The target was a single-stranded DNA-binding protein from Chloroflexota.

Target sequence: MTMNKILVIGNLGSDPEMRYTPNGNAVTSFSVATNRRYRTADGETREETEWFRVNAWNRLGETCNQYLQRGSKVYVEGTLTSDAYLANDGQPRASLDIRATEVRFLDSRNSSSVSNPSDTYPANAQRRESGQSSQVSDQDGEEFDDLPW

Starting binder sequence: GESEDELIDLFLELLDLQVDEVNAYEDAAEEAGIDSEDLSDELYDIMNAAFRRAERNGYKSEEDVLEVAQDVKADIDEMIEEFGEEIFEAALQ

In silico complex, binder last:
């Protein structure tokens, strides 16, 4: 018996993207950034950002697509896999991929509990005010050149 | 060749075949009173890894898509075989 589990709290780098299989199985993809500050032994302050690619399937995926947007703060729990690839600049990079088993929405602007969504009516990702949607829609194309997706 | 959207659709269709196979096993397990939650979790781990691999590959050709799908099928077949062995061993207790 073994275990593989990762827990992250961070912010979405882009709006979720959802696809359906022909039989109606959903998969929703989004990136999450985590930030860490620490001091080195010589007193220097360091900041590190780590990116994770999160996929959520079926009902969890549909809920993520409905309620999340660029900048949303989330707790993600799931299974981690990694793969190496060669970035455009020729440097090796790792893709850090999470299959989410639980996602909790921590954004205070959307304080409704959606980790177990019920009869909450999904409006057009716009259950939230229109202003939040415009912030996310300002981004054209790819988020970052050296991301694995 | 096919367009990227057509190759994505093909890949997702091939994943559906594996979901259908595992769902049939889960239905049979449920009728027998056997807990199959671990089977569903492993299915989606395998599918997720395959989905990410196919996206990283960029859906460039039917051959690339089929190669990933064949690896998924092999992993799912192995998972199902191991699950069946575990059920048989538990029934002997």
């Amino acid at each position: 018996m073994t275990m593989n589990k990762i827990l992250v709290i961070g912010n979405l780098g882009s709006d979720p993207e959802m696809r359906y299989t022909p039989n109606g199985n959903a998969v929703t993809s989004f990136s999450v950034a985590t930030n860490r500050r620490y001091r080195t032994a010589d007193g220097e302050t360091r900041e590190e950002t780590e990116w994770f690619r999160v996929n959520a399937w079926n009902r969890l995926g549909e809920t993520c697509n409905q309620y999340l947007q660029r900048g949303s703060k989330v707790y993600v729990e799931g299974t981690l896999t990694s793969d190496a690839y060669l970035a455009n600049d020729g440097q090796p990079r790792a893709s850090l991929d999470i299959r989410a088993t639980e996602v909790r929405f921590l954004d205070s602007r959307n304080s409704s509990s959606v980790s177990n969504p019920s009869d909450t009516y999904p409006a057009n990702a716009q259950r939230r005010e229109s202003g939040q949607s415009s912030q996310v829609s300002d981004q054209d194309g790819e988020e970052f050149d050296d991301l694995p997706w | 060749g096919e367009s990227e959207d057509e190759l994505i659709d093909l890949f997702l269709e091939l994943l559906d075949l594996q979901v259908d196979e595992v769902n049939a096993y889960e239905d049979a397990a449920e009728e027998a009173g056997i807990d199959s939650e671990d089977l569903s979790d492993e299915l989606y781990d395998i599918m997720n890894a395959a989905f990410r691999r196919a996206e990283r590959n960029g859906y460039k050709s039917e051959e690339d898509v089929l190669e990933v799908a064949q690896d998924v099928k092999a992993d799912i077949d192995e998972m199902i075989e191991e699950f069946g062995e575990e059920i048989f061993e538990a029934a002997l207790q």

All structures and changes in binding described here were predicted by computation, and none was measured.

The first mutant changed the binder's aspartate 9 to glutamine and asparagine 48 to serine. Asp9, in helix 1, had no lasting contact with the target, while Asn48, in helix 2, hydrogen-bonded to target Trp57 and lay against target Arg99. The pair was predicted to boost binding greatly and became the baseline. Gln9 only grazed the target's Tyr20 and Pro22. Ser48 kept the old contacts and added a backbone hydrogen bond to target Asn55, although binder Phe51 lost touch with Trp57. A smaller side chain may have let the helix settle closer, but neither mutation was tested alone.

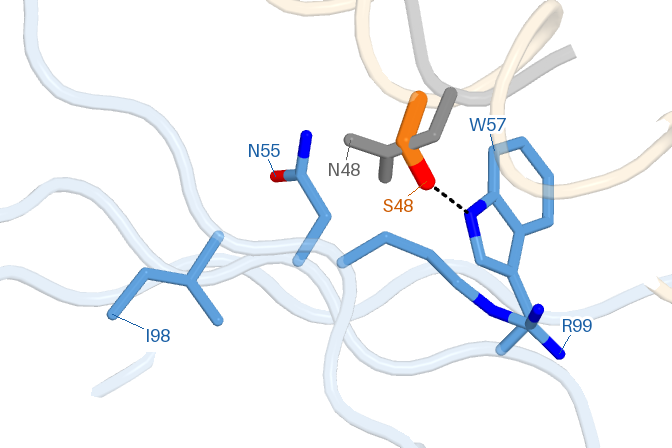
Asparagine 48 to serine beside target Asn55, Trp57 and Arg99, with the old side chain in gray, the new one in orange and target residues in blue. These views use one predicted model apiece and draw its polar contacts as dashes; the text follows the consensus of the predictions, so the two can differ.

Glutamate 55 to asparagine altered a helix 2 residue that formed a salt bridge with target Arg53. Predicted binding fell sharply. The shorter, neutral side chain merely brushed target Ser29, and a new salt bridge between binder Asp5 and target Arg19 did not compensate. This arginine-bearing surface probably favored a negative charge with enough reach.

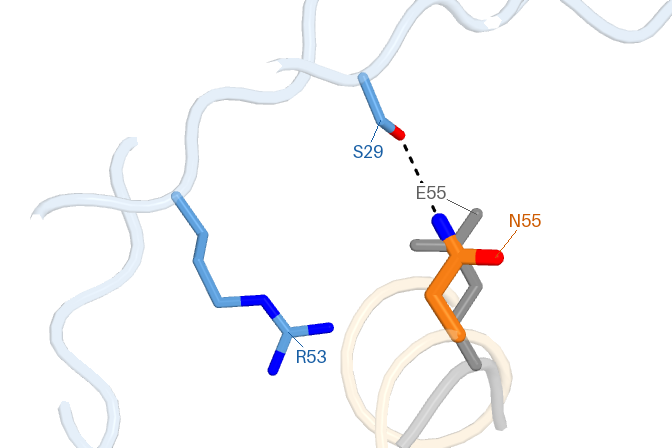
Glutamate 55 to asparagine, with target Ser29 and Arg53.

In helix 1, glutamate 13 to aspartate was combined with aspartate 16 to proline. Glu13 rested on target Pro22, and Asp16 hydrogen-bonded to target Thr21, Asn25 and the backbone of Asn23. The mutations were predicted to diminish binding severely, and the binder could not be placed reliably. Proline disrupts helices and cannot reproduce those side-chain bonds, making it the likelier cause.

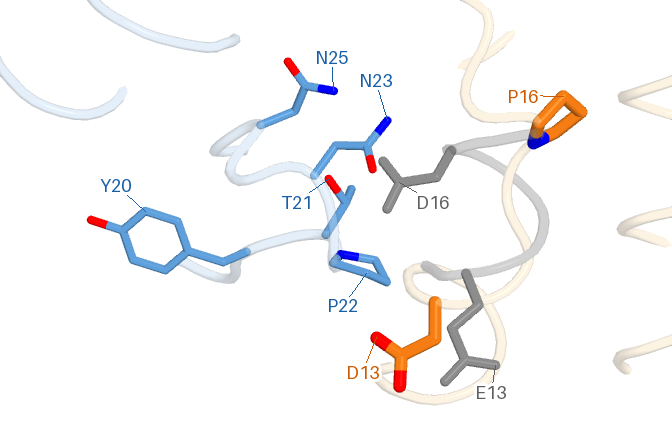
Aspartate 16 to proline and glutamate 13 to aspartate, beside the target segment from Tyr20 to Asn25.

Arginine 52 to asparagine replaced a helix 2 residue that made a salt bridge with target Asp97 but also pressed against the like-charged target Arg53. This mutation was predicted to boost binding and was carried forward. Asn52 hydrogen-bonded to the target's Asn55 and Asp97, while binder Phe51 gained contact with target Arg19 and binder Glu55 formed a salt bridge to it. The neutral amide apparently relieved the repulsion while still engaging Asp97.

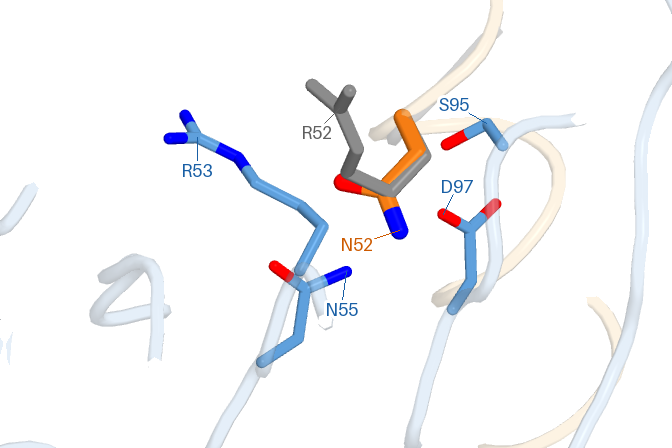
Arginine 52 to asparagine, with target Arg53, Asn55 and Asp97.

The next mutant paired isoleucine 8 to alanine with arginine 56 to lysine. Ile8, in helix 1, leaned on target Arg19. Arg56, in helix 2, formed salt bridges with the target's Asp83 and Asp97, touched Tyr85 and hydrogen-bonded to Ser95. Together the changes were predicted to diminish binding. Lys56 preserved these interactions, whereas Ala8 scarcely reached Arg19, so lost packing at position 8 was a plausible but unisolated cause.

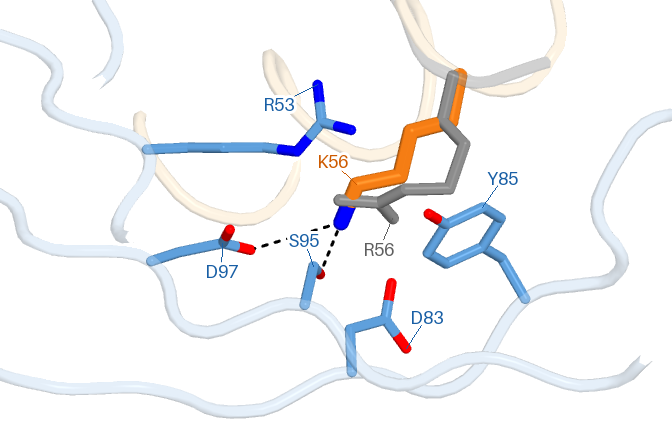
Arginine 56 to lysine, with target Asp83, Tyr85, Ser95 and Asp97.

Aspartate 45 to asparagine, serine 48 to leucine and arginine 56 to lysine were introduced together in helix 2. Asp45 hydrogen-bonded to target Thr79 and formed a salt bridge with target Arg99, Ser48 bonded to the target's Asn55 and Trp57, and Arg56 paired with its Asp83 and Asp97. A large drop in binding was predicted, with no trustworthy arrangement of the complex. Losing the charge at 45 or crowding the site at 48 could each have been responsible.

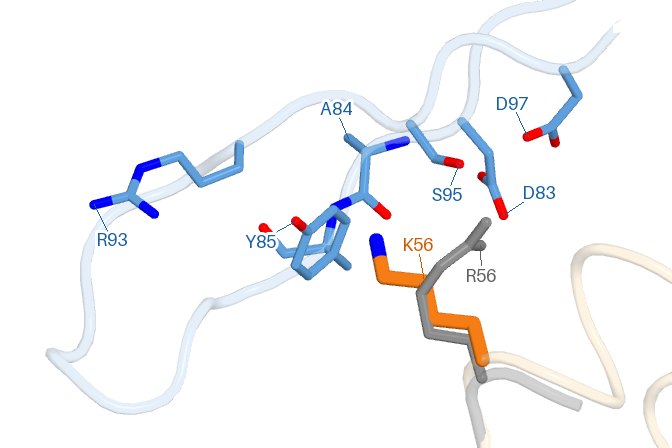
Arginine 56 to lysine near target Asp83, Tyr85, Ser95 and Asp97, with the mutant laid onto the baseline's pose.

Glutamate 13 to valine and aspartate 20 to asparagine concerned helix 1 residues facing a target loop, where Glu13 touched Pro22 and Asp20 hydrogen-bonded to Asn23. This mutant was predicted to diminish binding. Both contacts survived, but binder Leu12 parted from target Arg19. Valine's poorer fit in helices or the removal of negative charge may have mattered, though the contacts left the cause unclear.

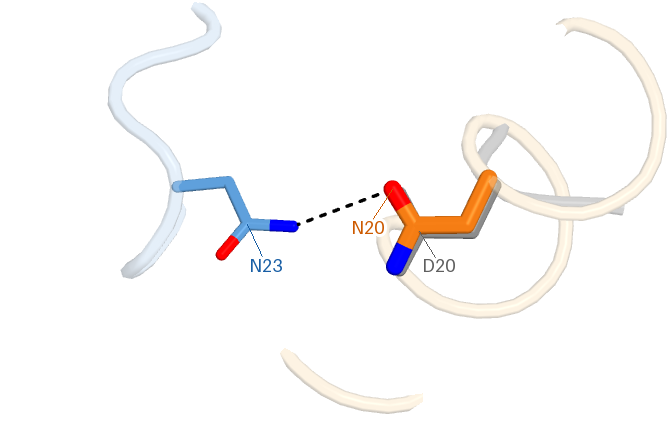
Aspartate 20 to asparagine, with target Asn23.

Valine 19 to isoleucine enlarged a helix 1 residue that only skimmed target Asn25. Predicted binding was essentially unchanged, and the baseline was kept. Ile19 made fuller contact with Asn25, but a little more hydrocarbon against a polar side chain seemed to add little.

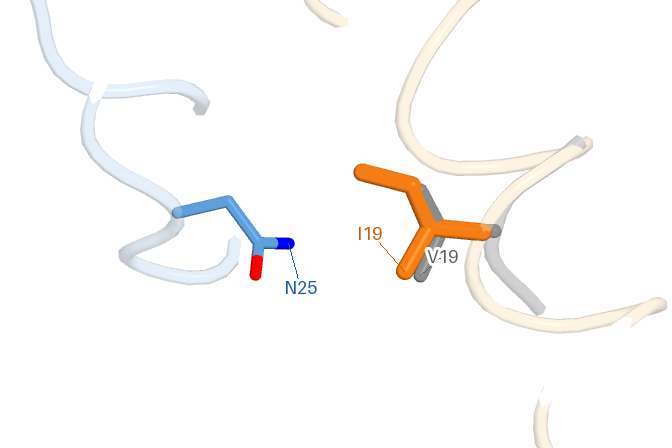
Valine 19 to isoleucine, with target Asn25.

Another mutant combined glutamate 13 to tyrosine, aspartate 20 to histidine and methionine 47 to tyrosine. The original residues met the target's Pro22, Asn23 and Trp57, respectively, with Met47 doing so from helix 2. The combination was predicted to diminish binding markedly. Both tyrosines retained their partners, but His20 lost the hydrogen bond to Asn23. That loss may have contributed, as may the bulk of the new rings.

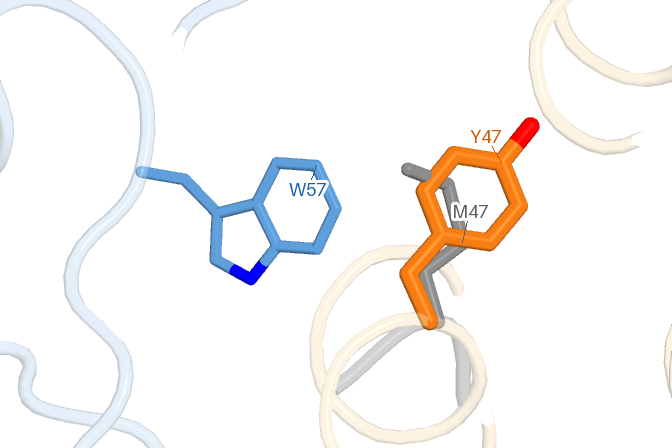
Methionine 47 to tyrosine, with target Trp57.

Asparagine 52 to lysine replaced the amide that hydrogen-bonded to target Asn55 and Asp97. The predicted effect on binding was a steep decline. Lys52 still touched both residues but bonded to neither, and it placed a positive charge beside target Arg53. Binder Phe51 and Glu55 also lost their contacts with target Arg19. Together with the earlier arginine, this suggested that a cation was unwelcome here, despite the nearby aspartate.

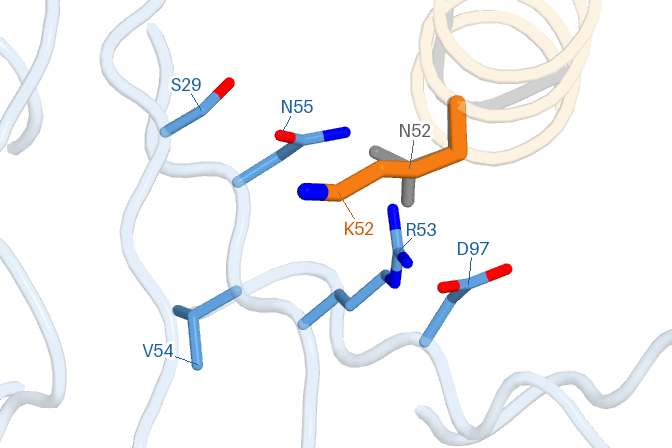
Asparagine 52 to lysine, with target Arg53, Asn55 and Asp97.

Leucine 12 to glutamine accompanied tyrosine 44 to lysine. Leu12, in helix 1, nestled against target Arg19 and Thr21, while Tyr44, in helix 2, lay against target Trp57 and Arg99 and hydrogen-bonded to Asn58. The pair was predicted to diminish binding greatly. The binder shifted position, separating its Ile8 from Arg19 and its Asp16 from Thr21. Gln12 only grazed target Tyr20 and Pro22, and Lys44 kept its packing partners but lost the hydrogen bond. Each mutation removed a largely nonpolar surface that probably helped seat its helix.

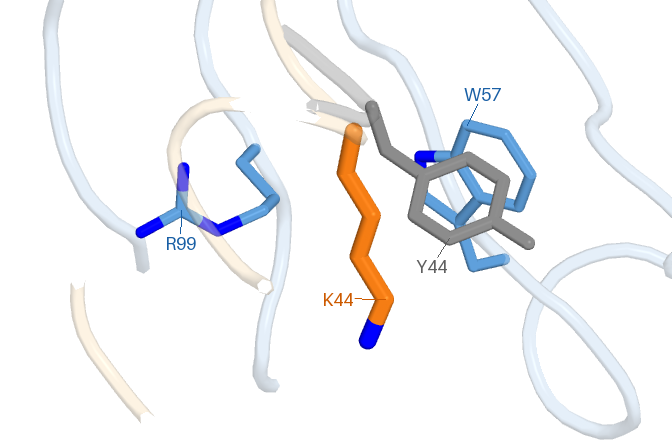
Tyrosine 44 to lysine near target Trp57 and Arg99, with the old binder laid onto the new pose.

Methionine 47 to leucine exchanged the residue resting on target Trp57. No appreciable change in binding was predicted, so the baseline stood. Leu47 made the same contact, suggesting that either medium-sized hydrophobic side chain suited the indole ring.

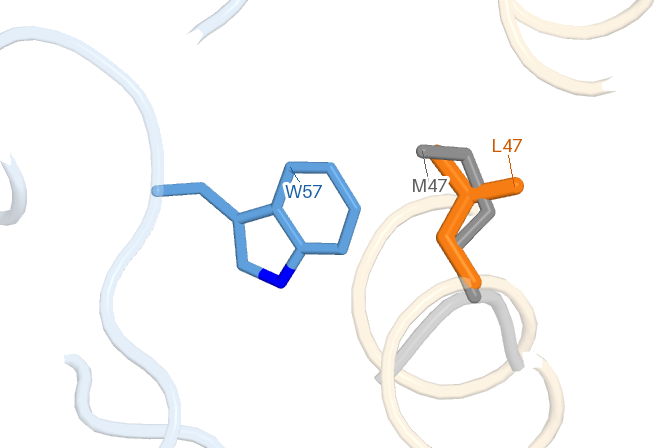
Methionine 47 to leucine, with target Trp57.

Leucine 12 to phenylalanine, aspartate 16 to glutamine and aspartate 20 to tyrosine were then combined. In the baseline, these residues engaged target Arg19 and the stretch from Thr21 to Asn25, the aspartates through hydrogen bonds. Binding was predicted to suffer badly, and the model gave no dependable placement for the binder. All the replacements were larger and may have overfilled the space beside the loop, but their effects could not be separated.

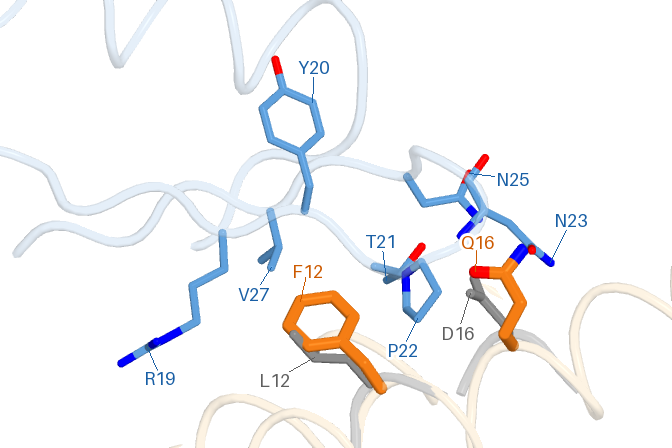
Leucine 12 to phenylalanine and aspartate 16 to glutamine near target Arg19, Thr21, Asn23 and Asn25, with the mutant laid onto the baseline's pose.

Leucine 12 to isoleucine was tried with alanine 49 to arginine. Leu12 contacted target Arg19 and Thr21, whereas Ala49, in helix 2, hardly reached target Thr81. These mutations were predicted to diminish binding substantially. Ile12 kept its partners, Arg49 leaned on Thr81, and helix 1 gained polar contacts. However, binder Asp45, Ser48 and Asn52 lost hydrogen bonds to the target's Thr79, Asn55 backbone-mediated contact included, and Asp97. The long arginine may have unseated helix 2, although a role for isoleucine could not be excluded.

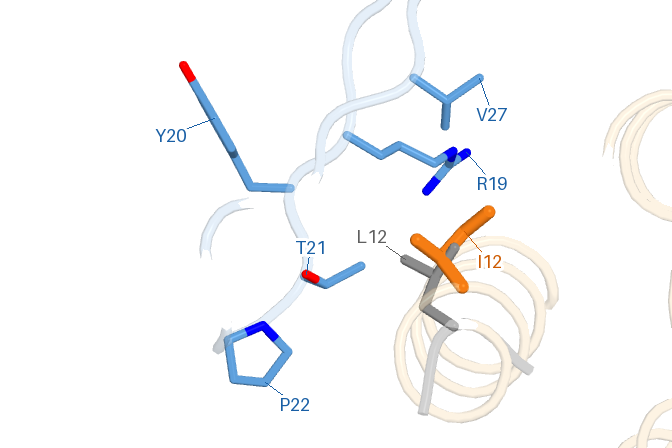
Leucine 12 to isoleucine, with target Arg19 and Thr21.

A further mutant carried glutamate 13 to threonine, alanine 49 to tyrosine and asparagine 52 to tyrosine. Glu13 touched target Pro22, Ala49 skimmed target Thr81, and Asn52 bonded to target Asn55 and Asp97. The prediction was for diminished binding. Thr13 stayed on Pro22, Tyr49 hydrogen-bonded to target Asp83, and Tyr52 bonded to the target backbone at Arg53 through Asn55 and at Ile98. Meanwhile, Ser48 lost its backbone bond to target Asn55, and binder Glu55 switched from target Arg19 to target Arg53. The added contacts may have come at the expense of the existing fit.

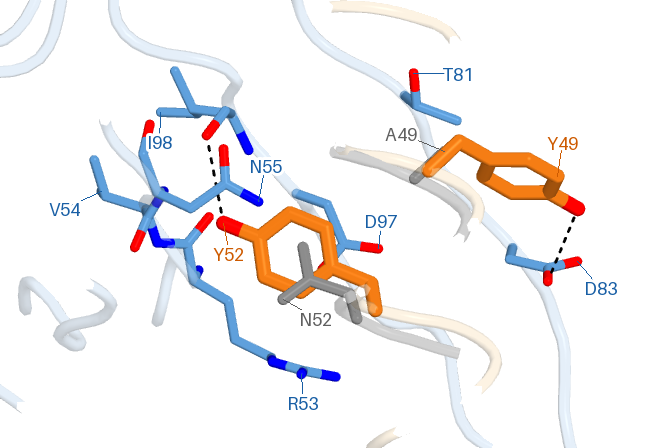
Asparagine 52 to tyrosine and alanine 49 to tyrosine, with target Arg53, Asn55, Thr81, Asp83 and Asp97.

Valine 19 to isoleucine and methionine 47 to leucine were revisited alongside phenylalanine 51 to tyrosine. Val19 brushed target Asn25, Met47 touched target Trp57, and Phe51, in helix 2, sat against target Arg19 and Val27. This combination was predicted to boost binding and became the baseline. Ile19 and Leu47 packed as they had when tested singly. Tyr51 kept the ring's contacts and added a hydrogen bond to Arg19, while Asn52 gained one to target Arg53. Since the other mutations had each been neutral alone, the new hydroxyl was the likeliest source of the gain.

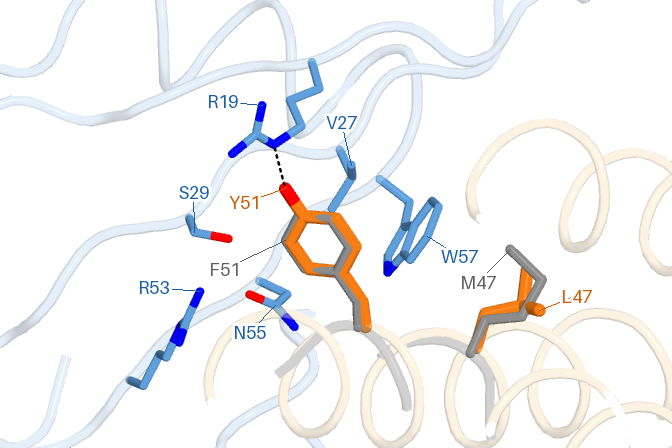
Phenylalanine 51 to tyrosine and methionine 47 to leucine, with target Arg19, Val27 and Trp57.

Isoleucine 8 to threonine, aspartate 16 to alanine and aspartate 45 to glutamate were made together. Ile8 rested on target Arg19, Asp16 bonded to target Thr21, Asn23 and Asn25, and Asp45 engaged target Thr79 and Arg99. Predicted binding dropped heavily. Thr8 still met Arg19, but Ala16 held only Asn23, and Glu45 kept Thr79 while losing the salt bridge to Arg99. The lost polar interactions were the probable cause, suggesting that length mattered as well as charge at 45.

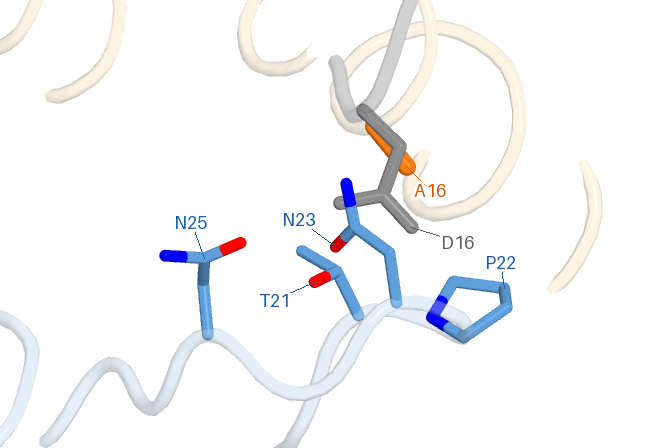
Aspartate 16 to alanine, with target Thr21, Asn23 and Asn25.

Isoleucine 8 to methionine again changed the residue lying against target Arg19. The mutation was predicted to diminish binding. Met8 maintained the contact, but binder Glu55 lost its salt bridge to Arg19, and Asn52 lost its hydrogen bond to target Arg53. The compact, branched isoleucine may have held Arg19 in a better position for its other partners.

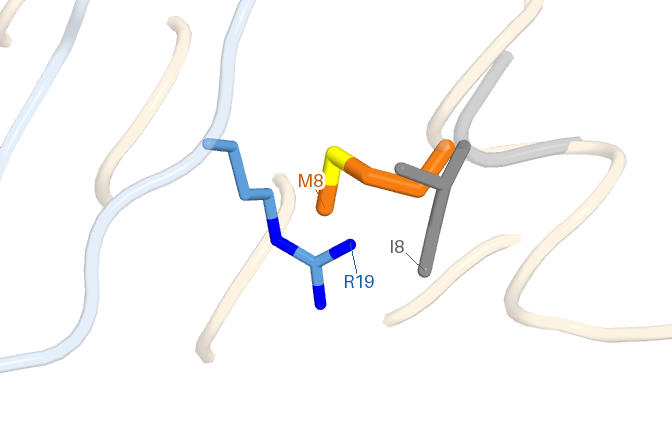
Isoleucine 8 to methionine, with target Arg19.

The best design overall therefore carried Gln9, Ile19, Leu47, Ser48, Tyr51 and Asn52. Its interface was modelled with confidence, and it was predicted to bind far better than the starting design.

Final binder sequence: GESEDELIQLFLELLDLQIDEVNAYEDAAEEAGIDSEDLSDELYDILSAAYNRAERNGYKSEEDVLEVAQDVKADIDEMIEEFGEEIFEAALQ

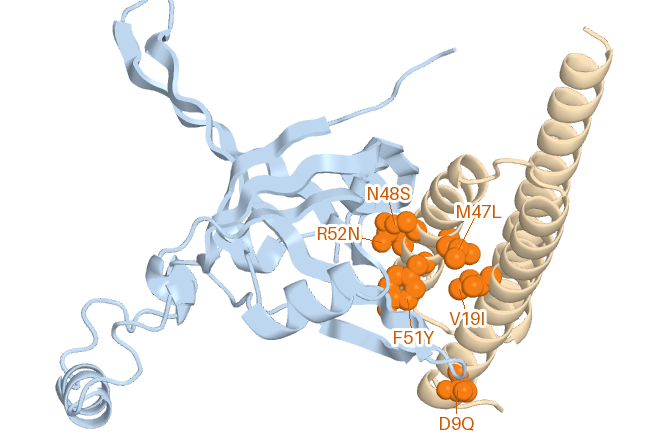
The whole final complex, with the target in pale blue, the binder in pale orange and side chains that differ from the start as orange spheres.

For helix 1, the predictions favored isoleucine at 8 and leucine at 12 against target Arg19, and aspartates at 16 and 20 to hydrogen-bond around the target's Asn23 loop. In helix 2 they favored Tyr44 against target Trp57 and Arg99, Asp45 paired with Arg99, methionine or leucine at 47, and a small serine at 48. Further along, they favored Tyr51 and Glu55 to engage target Arg19, a neutral amide at 52 between the target's Arg53, Asn55 and Asp97, and Arg56 beside target Asp83. Many of these preferences rested on combined mutations, so the evidence was most direct at positions 8, 47, 52 and 55.

The predictions argued most clearly against a positive charge at 52 and against replacing the glutamate at 55 with a short, neutral residue. Less directly, they disfavored proline in helix 1, removal of the interface aspartates, and bulky side chains at 48, at 49 or facing the target loop. Overall, they favored side chains that preserved the existing polar network over larger ones that simply touched more of the target.